Q: How does a small binder grip an oily helical surface bordered by charged side chains? The target is the 14 kDa subunit of replication protein A from ants (Formicidae), and the minibinder has 73 residues.

Target: MSDIRILGKRLAQRIGQEAIVLGRITEKSSDSKSAEITTTDDARINVTFLEPFDNTSGYIEVRGTVKSKSTMSCSSFVCFPPSMTKDFDSNGYNTMVNVRCAVGNQLEGVFYGD

Starting binder: NNVKFSKAFHKALKKHLKELDKILKKHPDKNGEASEKGQAKIFNAIKNFIKKEGLSKREVAGLLDAFETFFLQ

The two are predicted to dock like this:
Amino acid sequence: MSDIRILGKRLAQRIGQEAIVLGRITEKSSDSKSAEITTTDDARINVTFLEPFDNTSGYIEVRGTVKSKSTMSCSSFVCFPPSMTKDFDSNGYNTMVNVRCAVGNQLEGVFYGD
Amino acid sequence: NNVKFSKAFHKALKKHLKELDKILKKHPDKNGEASEKGQAKIFNAIKNFIKKEGLSKREVAGLLDAFETFFLQ
């Protein structure tokens, strides 16, 4: 399920595929149908939404189709209240995502092959 | 739904993540991802952490979701 979670700088490897990316809103279009998201690894990506959305700032988790190395078409998203993200450790998050990508299915052996 | 971890464990996990990050940076492949050597070192480091911390199978499953634990404290 969370196998499609990637860092923003890896969008280029997933063009045409579904991905989940976490970042903070740094700009929003005047019609509220697109936004610039600065990802946890400091990539700037443009996300287009199906409907206008209300948030102008804060962390957002975007699930959608990767359109280019710097663009996504959002199918669903979650905006996080500041209380949930006030102590967010982006370096730790990025490391966990990279570790999970690196070891993939090998961690299943750890569950059962102790 | 999610396994809960103590504050002491979160501290240990943060230290462990710094170790893993060093391995990732020391052993890149040509694409900047983990090389086969880096992957093996990461895998062994996780196994050692699990043994050192005495994690149950349920807690190990929660390790795959560890970023949610950091995020949703």

A: It has to bury nonpolar surface without crowding it or stranding a charge. All structures and outcomes here are computed predictions, not measurements. Each trial mutates the incumbent, the best binder so far.

Q: Binder loop residue F70 rests on target M96. Does F70G help or harm binding?

A: It helps predicted binding greatly and becomes the incumbent. G70 only grazes target Y93 and M96, but the binder shifts, moving its I46 from target L107 to V110 and F111. Losing the ring, or gaining flexibility, may allow a better seating.

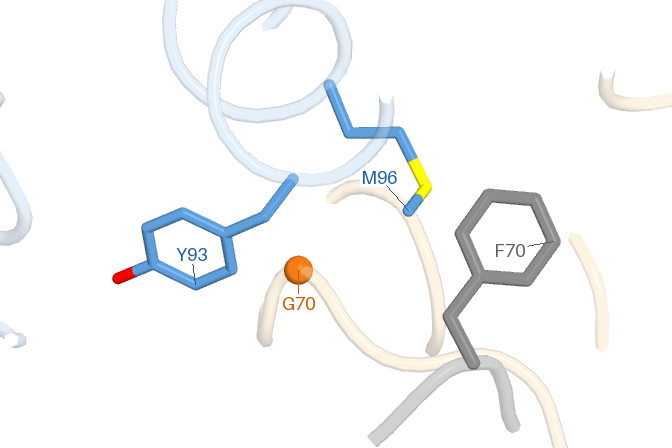
F70G near target Y93 and M96, with the old binder overlaid on the new pose, the old side chain gray, the new residue orange and target residues blue. Each close-up shows one of several predicted models, with close polar atoms joined by dashes; the text goes by what most predictions agree on, which may be fewer bonds.

Q: In helix 2, I46 now meets target V110 and F111. Is I46Y bad news?

A: Yes, predicted binding suffers badly. No reliable pose emerges, so it is only an inference that tyrosine is too bulky or polar here.

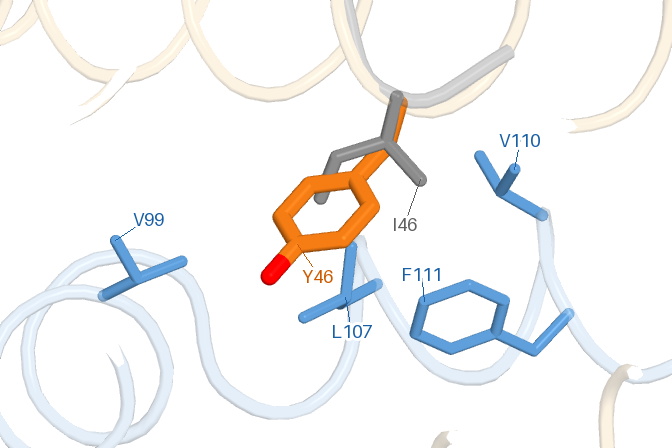
I46Y with target V99, L107, V110 and F111.

Q: A66, in helix 3, skims target M96. Does A66I make a stronger binder or a weaker one?

A: A weaker one, as modelled. Isoleucine presses against M96, but binder E68 loses its salt bridge to target R100. The branched side chain may nudge its neighbours out of place.

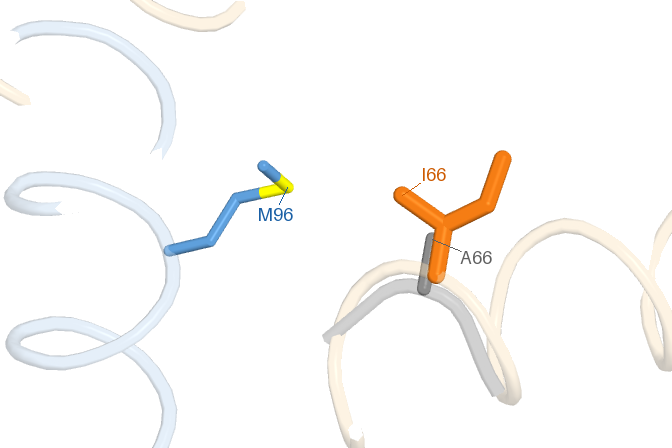
A66I beside target M96.

Q: L17 in helix 1 covers target G92, T95 and M96. In helix 3, A61 grazes target Y112, and L64 meets target L107, E108, F111 and Y112. Would you expect L17N/A61W/L64I to destabilise the complex?

A: Yes, it is predicted to be severely destabilised, with no dependable pose. A polar residue at 17, bulk at 61 or branching at 64 could each be responsible.

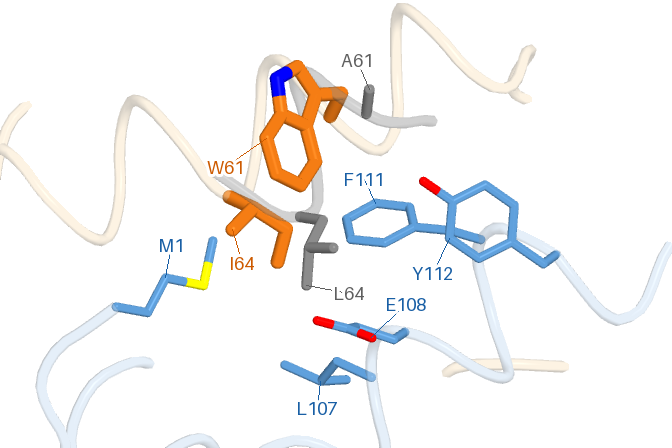
L64I and A61W with target L107, E108, F111 and Y112.

Q: Loop residue E33 brushes target C101 and A102. Is E33W an improvement or a regression?

A: Neither; predicted binding is on par, so the incumbent stays. Tryptophan spreads over target R10, N98, C101 and A102, while binder Q39 loses its hold on A102. Gains and losses may cancel.

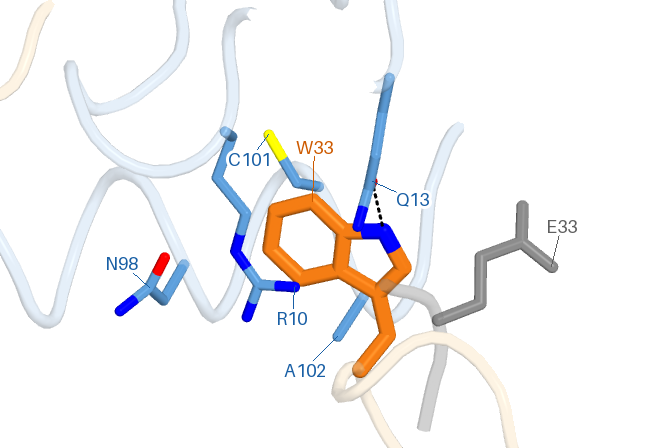
E33W with target R10, N98, C101 and A102.

Q: L13, in helix 1, has no lasting target contact. Does the L13F variant bind less or more avidly?

A: More avidly, by prediction, and it is carried forward. The ring reaches target M96, which may help in this setting without being indispensable.

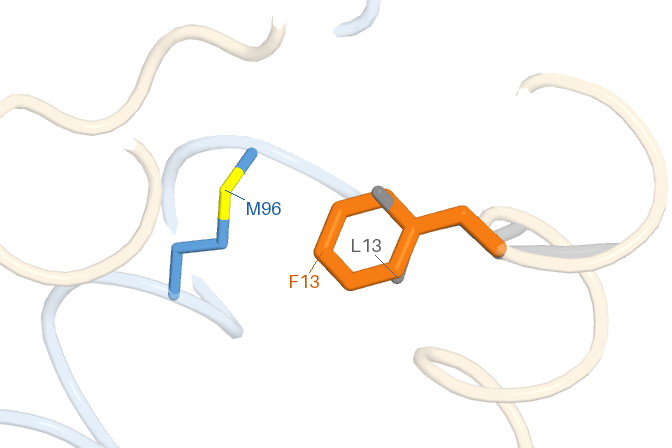
L13F beside target M96.

Q: E68, in helix 3, hydrogen-bonds to target S2, touches L107 and forms a salt bridge with R100. Does E68D help or harm?

A: Neither, really, in the prediction. Aspartate keeps the bridge and makes a backbone hydrogen bond with target R5. Charge may matter more than reach.

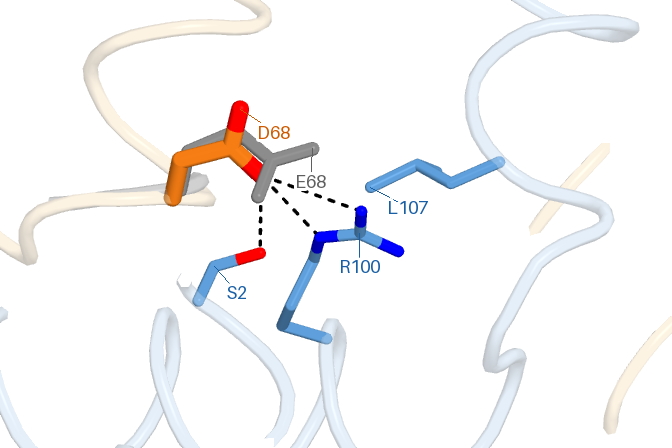
E68D with target S2, R100 and L107.

Q: Its neighbour F67 lies against target M96, V99 and F111. Is F67Q bad news?

A: Yes, computed binding falls sharply. Glutamine hydrogen-bonds to target E61 in a shifted pose, and binder L17 leaves target G92, T95 and M96. The ring probably anchors the binder on this nonpolar patch in a way an amide cannot.

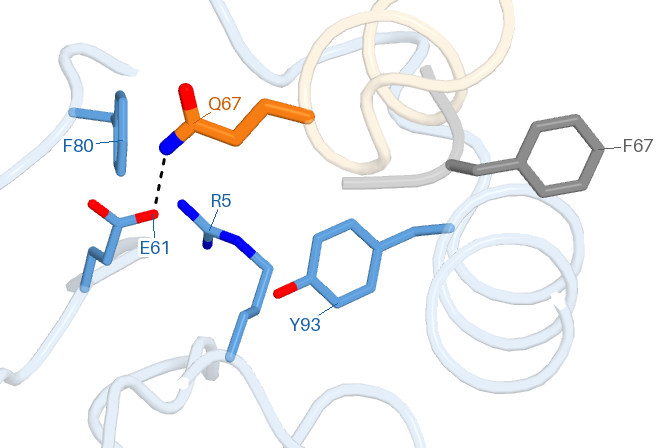
F67Q with target R5, E61, F80 and Y93, the old binder overlaid on the new pose.

Q: Loop residue A34 touches target A102, I46 meets target V110 and F111, and E68 contacts target S2, R100 and L107. Is A34L/I46L/E68I stronger or weaker?

A: Much weaker, as predicted. The binder moves, with L34 on target A102, L46 on target L107 and I68 on target R5. Losing the salt bridge at 68 is a plausible cause, but the three effects are entangled.

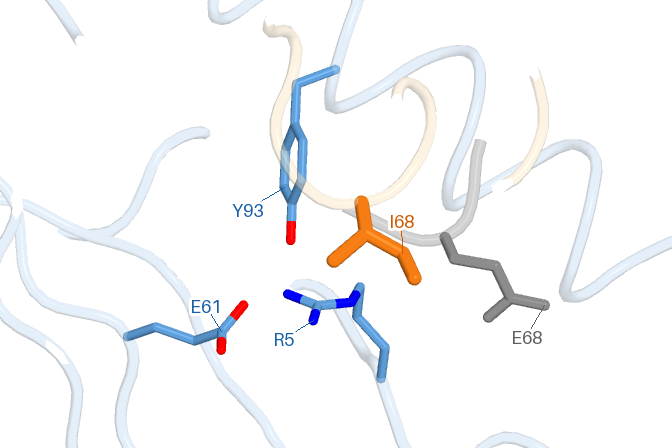
E68I with target R5, E61 and Y93, the old binder overlaid on the new pose.

Q: A34 still touches target A102. F43 in helix 2 covers target V103, Q106 and V110, and L64 meets target L107, F111 and Y112. Would A34V/F43L/L64H destabilise the complex?

A: No, it is predicted to be stabilised, and this becomes the incumbent. V34 keeps target A102, L43 adds target L107, and H64 hydrogen-bonds to target E108 and Y112. Better fit and polar pairing may both contribute, but no single mutation can take the credit.

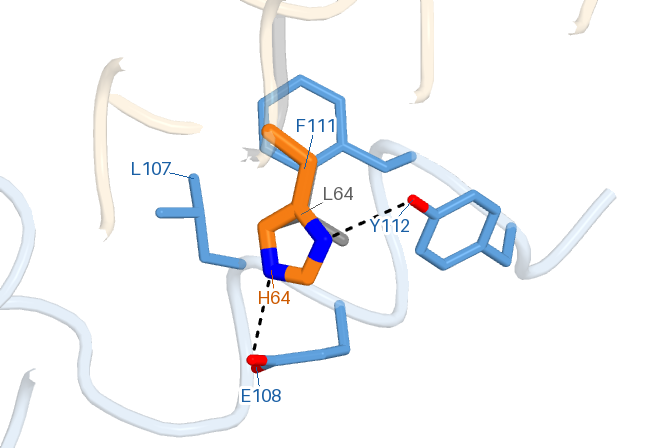
L64H with target L107, E108, F111 and Y112.

Q: Loop residue F71 nestles against target L22, F88 and Y93. Is F71K an improvement or a regression?

A: Neither; modelled binding is comparable. Lysine forms a salt bridge with target E61 but approaches the positive R5. The new pairing may offset that repulsion and the lost packing.

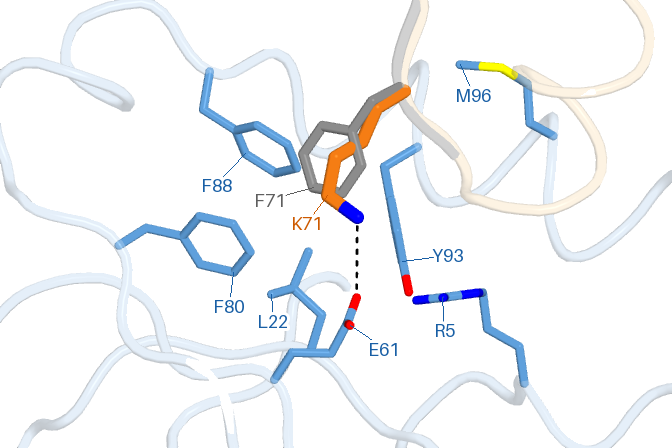
F71K with target R5, L22, E61, F88 and Y93.

Q: I50, in helix 2, touches target F111. Does the I50Y variant bind less or more avidly?

A: About equally, by prediction. Tyrosine keeps F111, adds target V110 and hydrogen-bonds to its backbone. That bond may only repay the cost of taking the hydroxyl out of water.

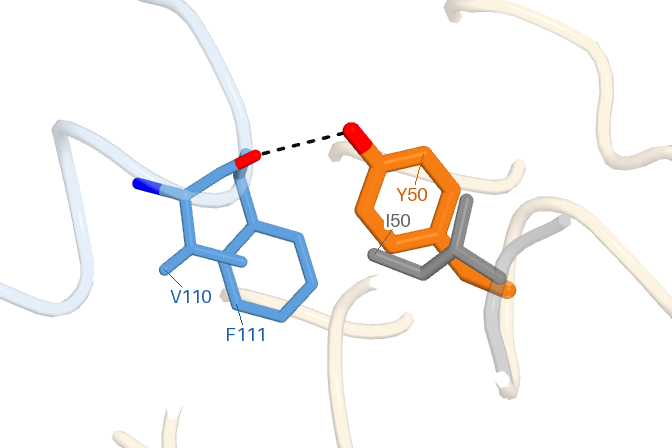
I50Y with target V110 and F111.

Q: H64 lies against target F111 and hydrogen-bonds to E108 and Y112. Does H64Y help or harm?

A: Neither, as computed. Tyrosine gives up both bonds but covers target L107, E108, F111 and Y112, so broader packing may substitute for them.

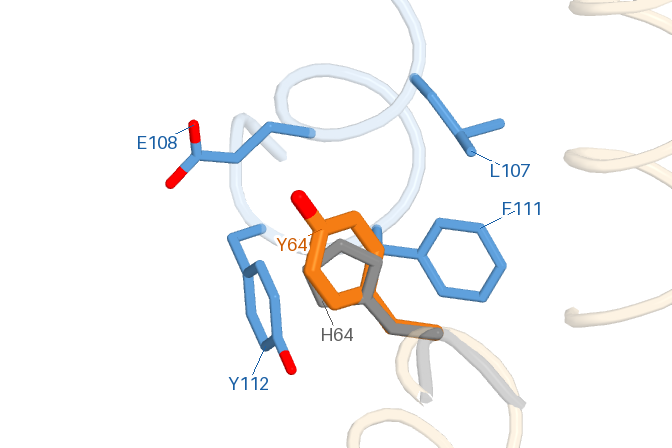
H64Y with target L107, E108, F111 and Y112.

Q: I42, in helix 2, sits on target V99 and V103. Is I42E bad news?

A: No, it's neutral news for predicted binding. Glutamate hardly reaches either valine, suggesting that this contact is dispensable.

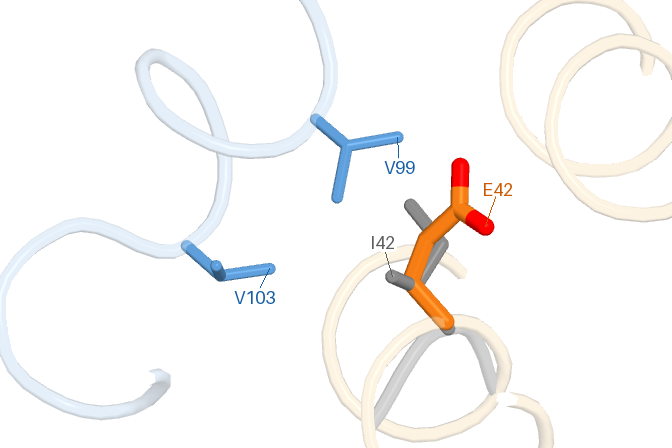
I42E with target V99 and V103.

Q: The incumbent still has F71 against target L22, F88 and Y93. Is F71Q stronger or weaker?

A: Neither; it is expected to bind equivalently. Glutamine merely brushes target F80 and M96. With lysine also tolerated, the ring seems to add little.

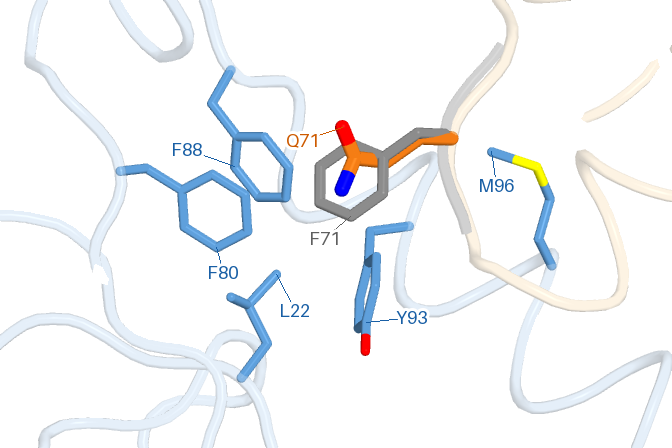
F71Q with target L22, F80, F88, Y93 and M96.

Q: I46 meets target V110 and F111. Would I46L alone destabilise the complex?

A: No, predicted stability stays about the same. Leucine keeps only V110, yet a similarly sized aliphatic group apparently suffices. That casts suspicion on A34L or E68I in the earlier combination, although the incumbent has since changed.

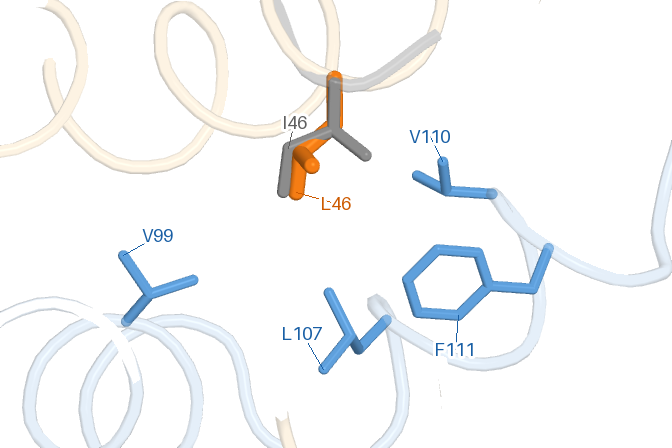
I46L with target V99, L107, V110 and F111.

Q: F13 rests on target M96. Is F13N an improvement or a regression?

A: Neither; it is predicted to perform on par, though asparagine makes no persistent target contact. The contacts don't explain why the ring helps earlier yet is expendable now.

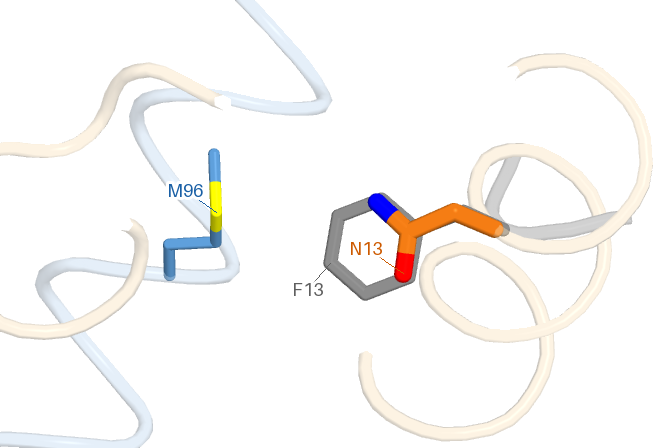
F13N beside target M96.

Q: F13 touches target M96, A66 grazes it, and L63 in helix 3 meets target F111. Does F13Q/L63F/A66S bind less or more avidly?

A: About equally, as modelled, so the incumbent stays. Q13 and S66 skim target M96, and F63 keeps target F111. Staying nonpolar at 63 and small at 66 may preserve the fit.

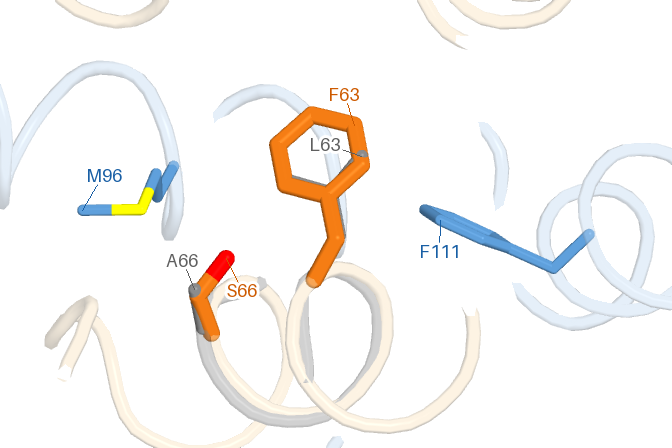
L63F and A66S with target M96 and F111.

Q: L17 covers target G92, T95 and M96, A61 brushes target Y112, and L63 meets target F111. Does L17A/A61L/L63K help or harm?

A: It harms predicted binding greatly. In a shifted pose, A17 keeps only target T95, L61 meets target F111, and K63 finds no stable partner. Binder I46 also loses target V110 and F111. Removing two leucines may undermine the nonpolar face, though added bulk at 61 could contribute.

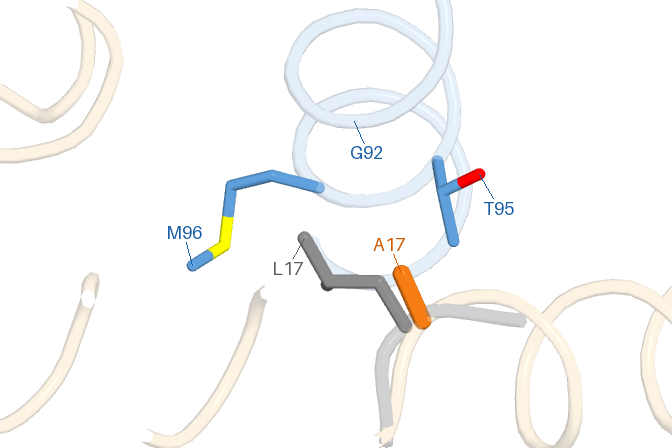
L17A with target G92, T95 and M96.

Q: Which design is best overall?

A: The one carrying F70G, L13F and A34V/F43L/L64H. It is predicted to bind far better than the start, with a confidently modelled interface.

Its sequence: NNVKFSKAFHKAFKKHLKELDKILKKHPDKNGEVSEKGQAKILNAIKNFIKKEGLSKREVAGLHDAFETGFLQ

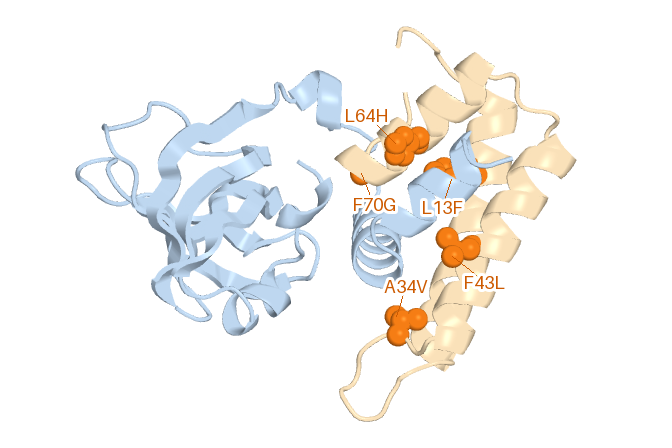
The final complex, with the target pale blue, the binder pale orange and side chains that differ from the start as orange spheres.

Q: What does this target want from a binder?

A: The predictions favor a continuous nonpolar face: binder L17 on target G92, T95 and M96, an aromatic F67 on target M96, V99, L107 and F111, and isoleucine or leucine at 46 by target V110. Leucine at 43 and a nonpolar residue at 63 extend that face, though the evidence for 17, 43 and 63 comes only from combined mutations.

Around it, they favor an acid at 68 for target R100, histidine or tyrosine at 64 by target E108 and Y112, a small residue at 66, and glycine over phenylalanine at 70. Binder positions 33, 42, 50 and 71 tolerate the substitutions tried, as does 13 in the final design. The predictions argue against tyrosine at 46, isoleucine at 66, glutamine at 67, and combinations that replace L17 with something small or polar while enlarging 61.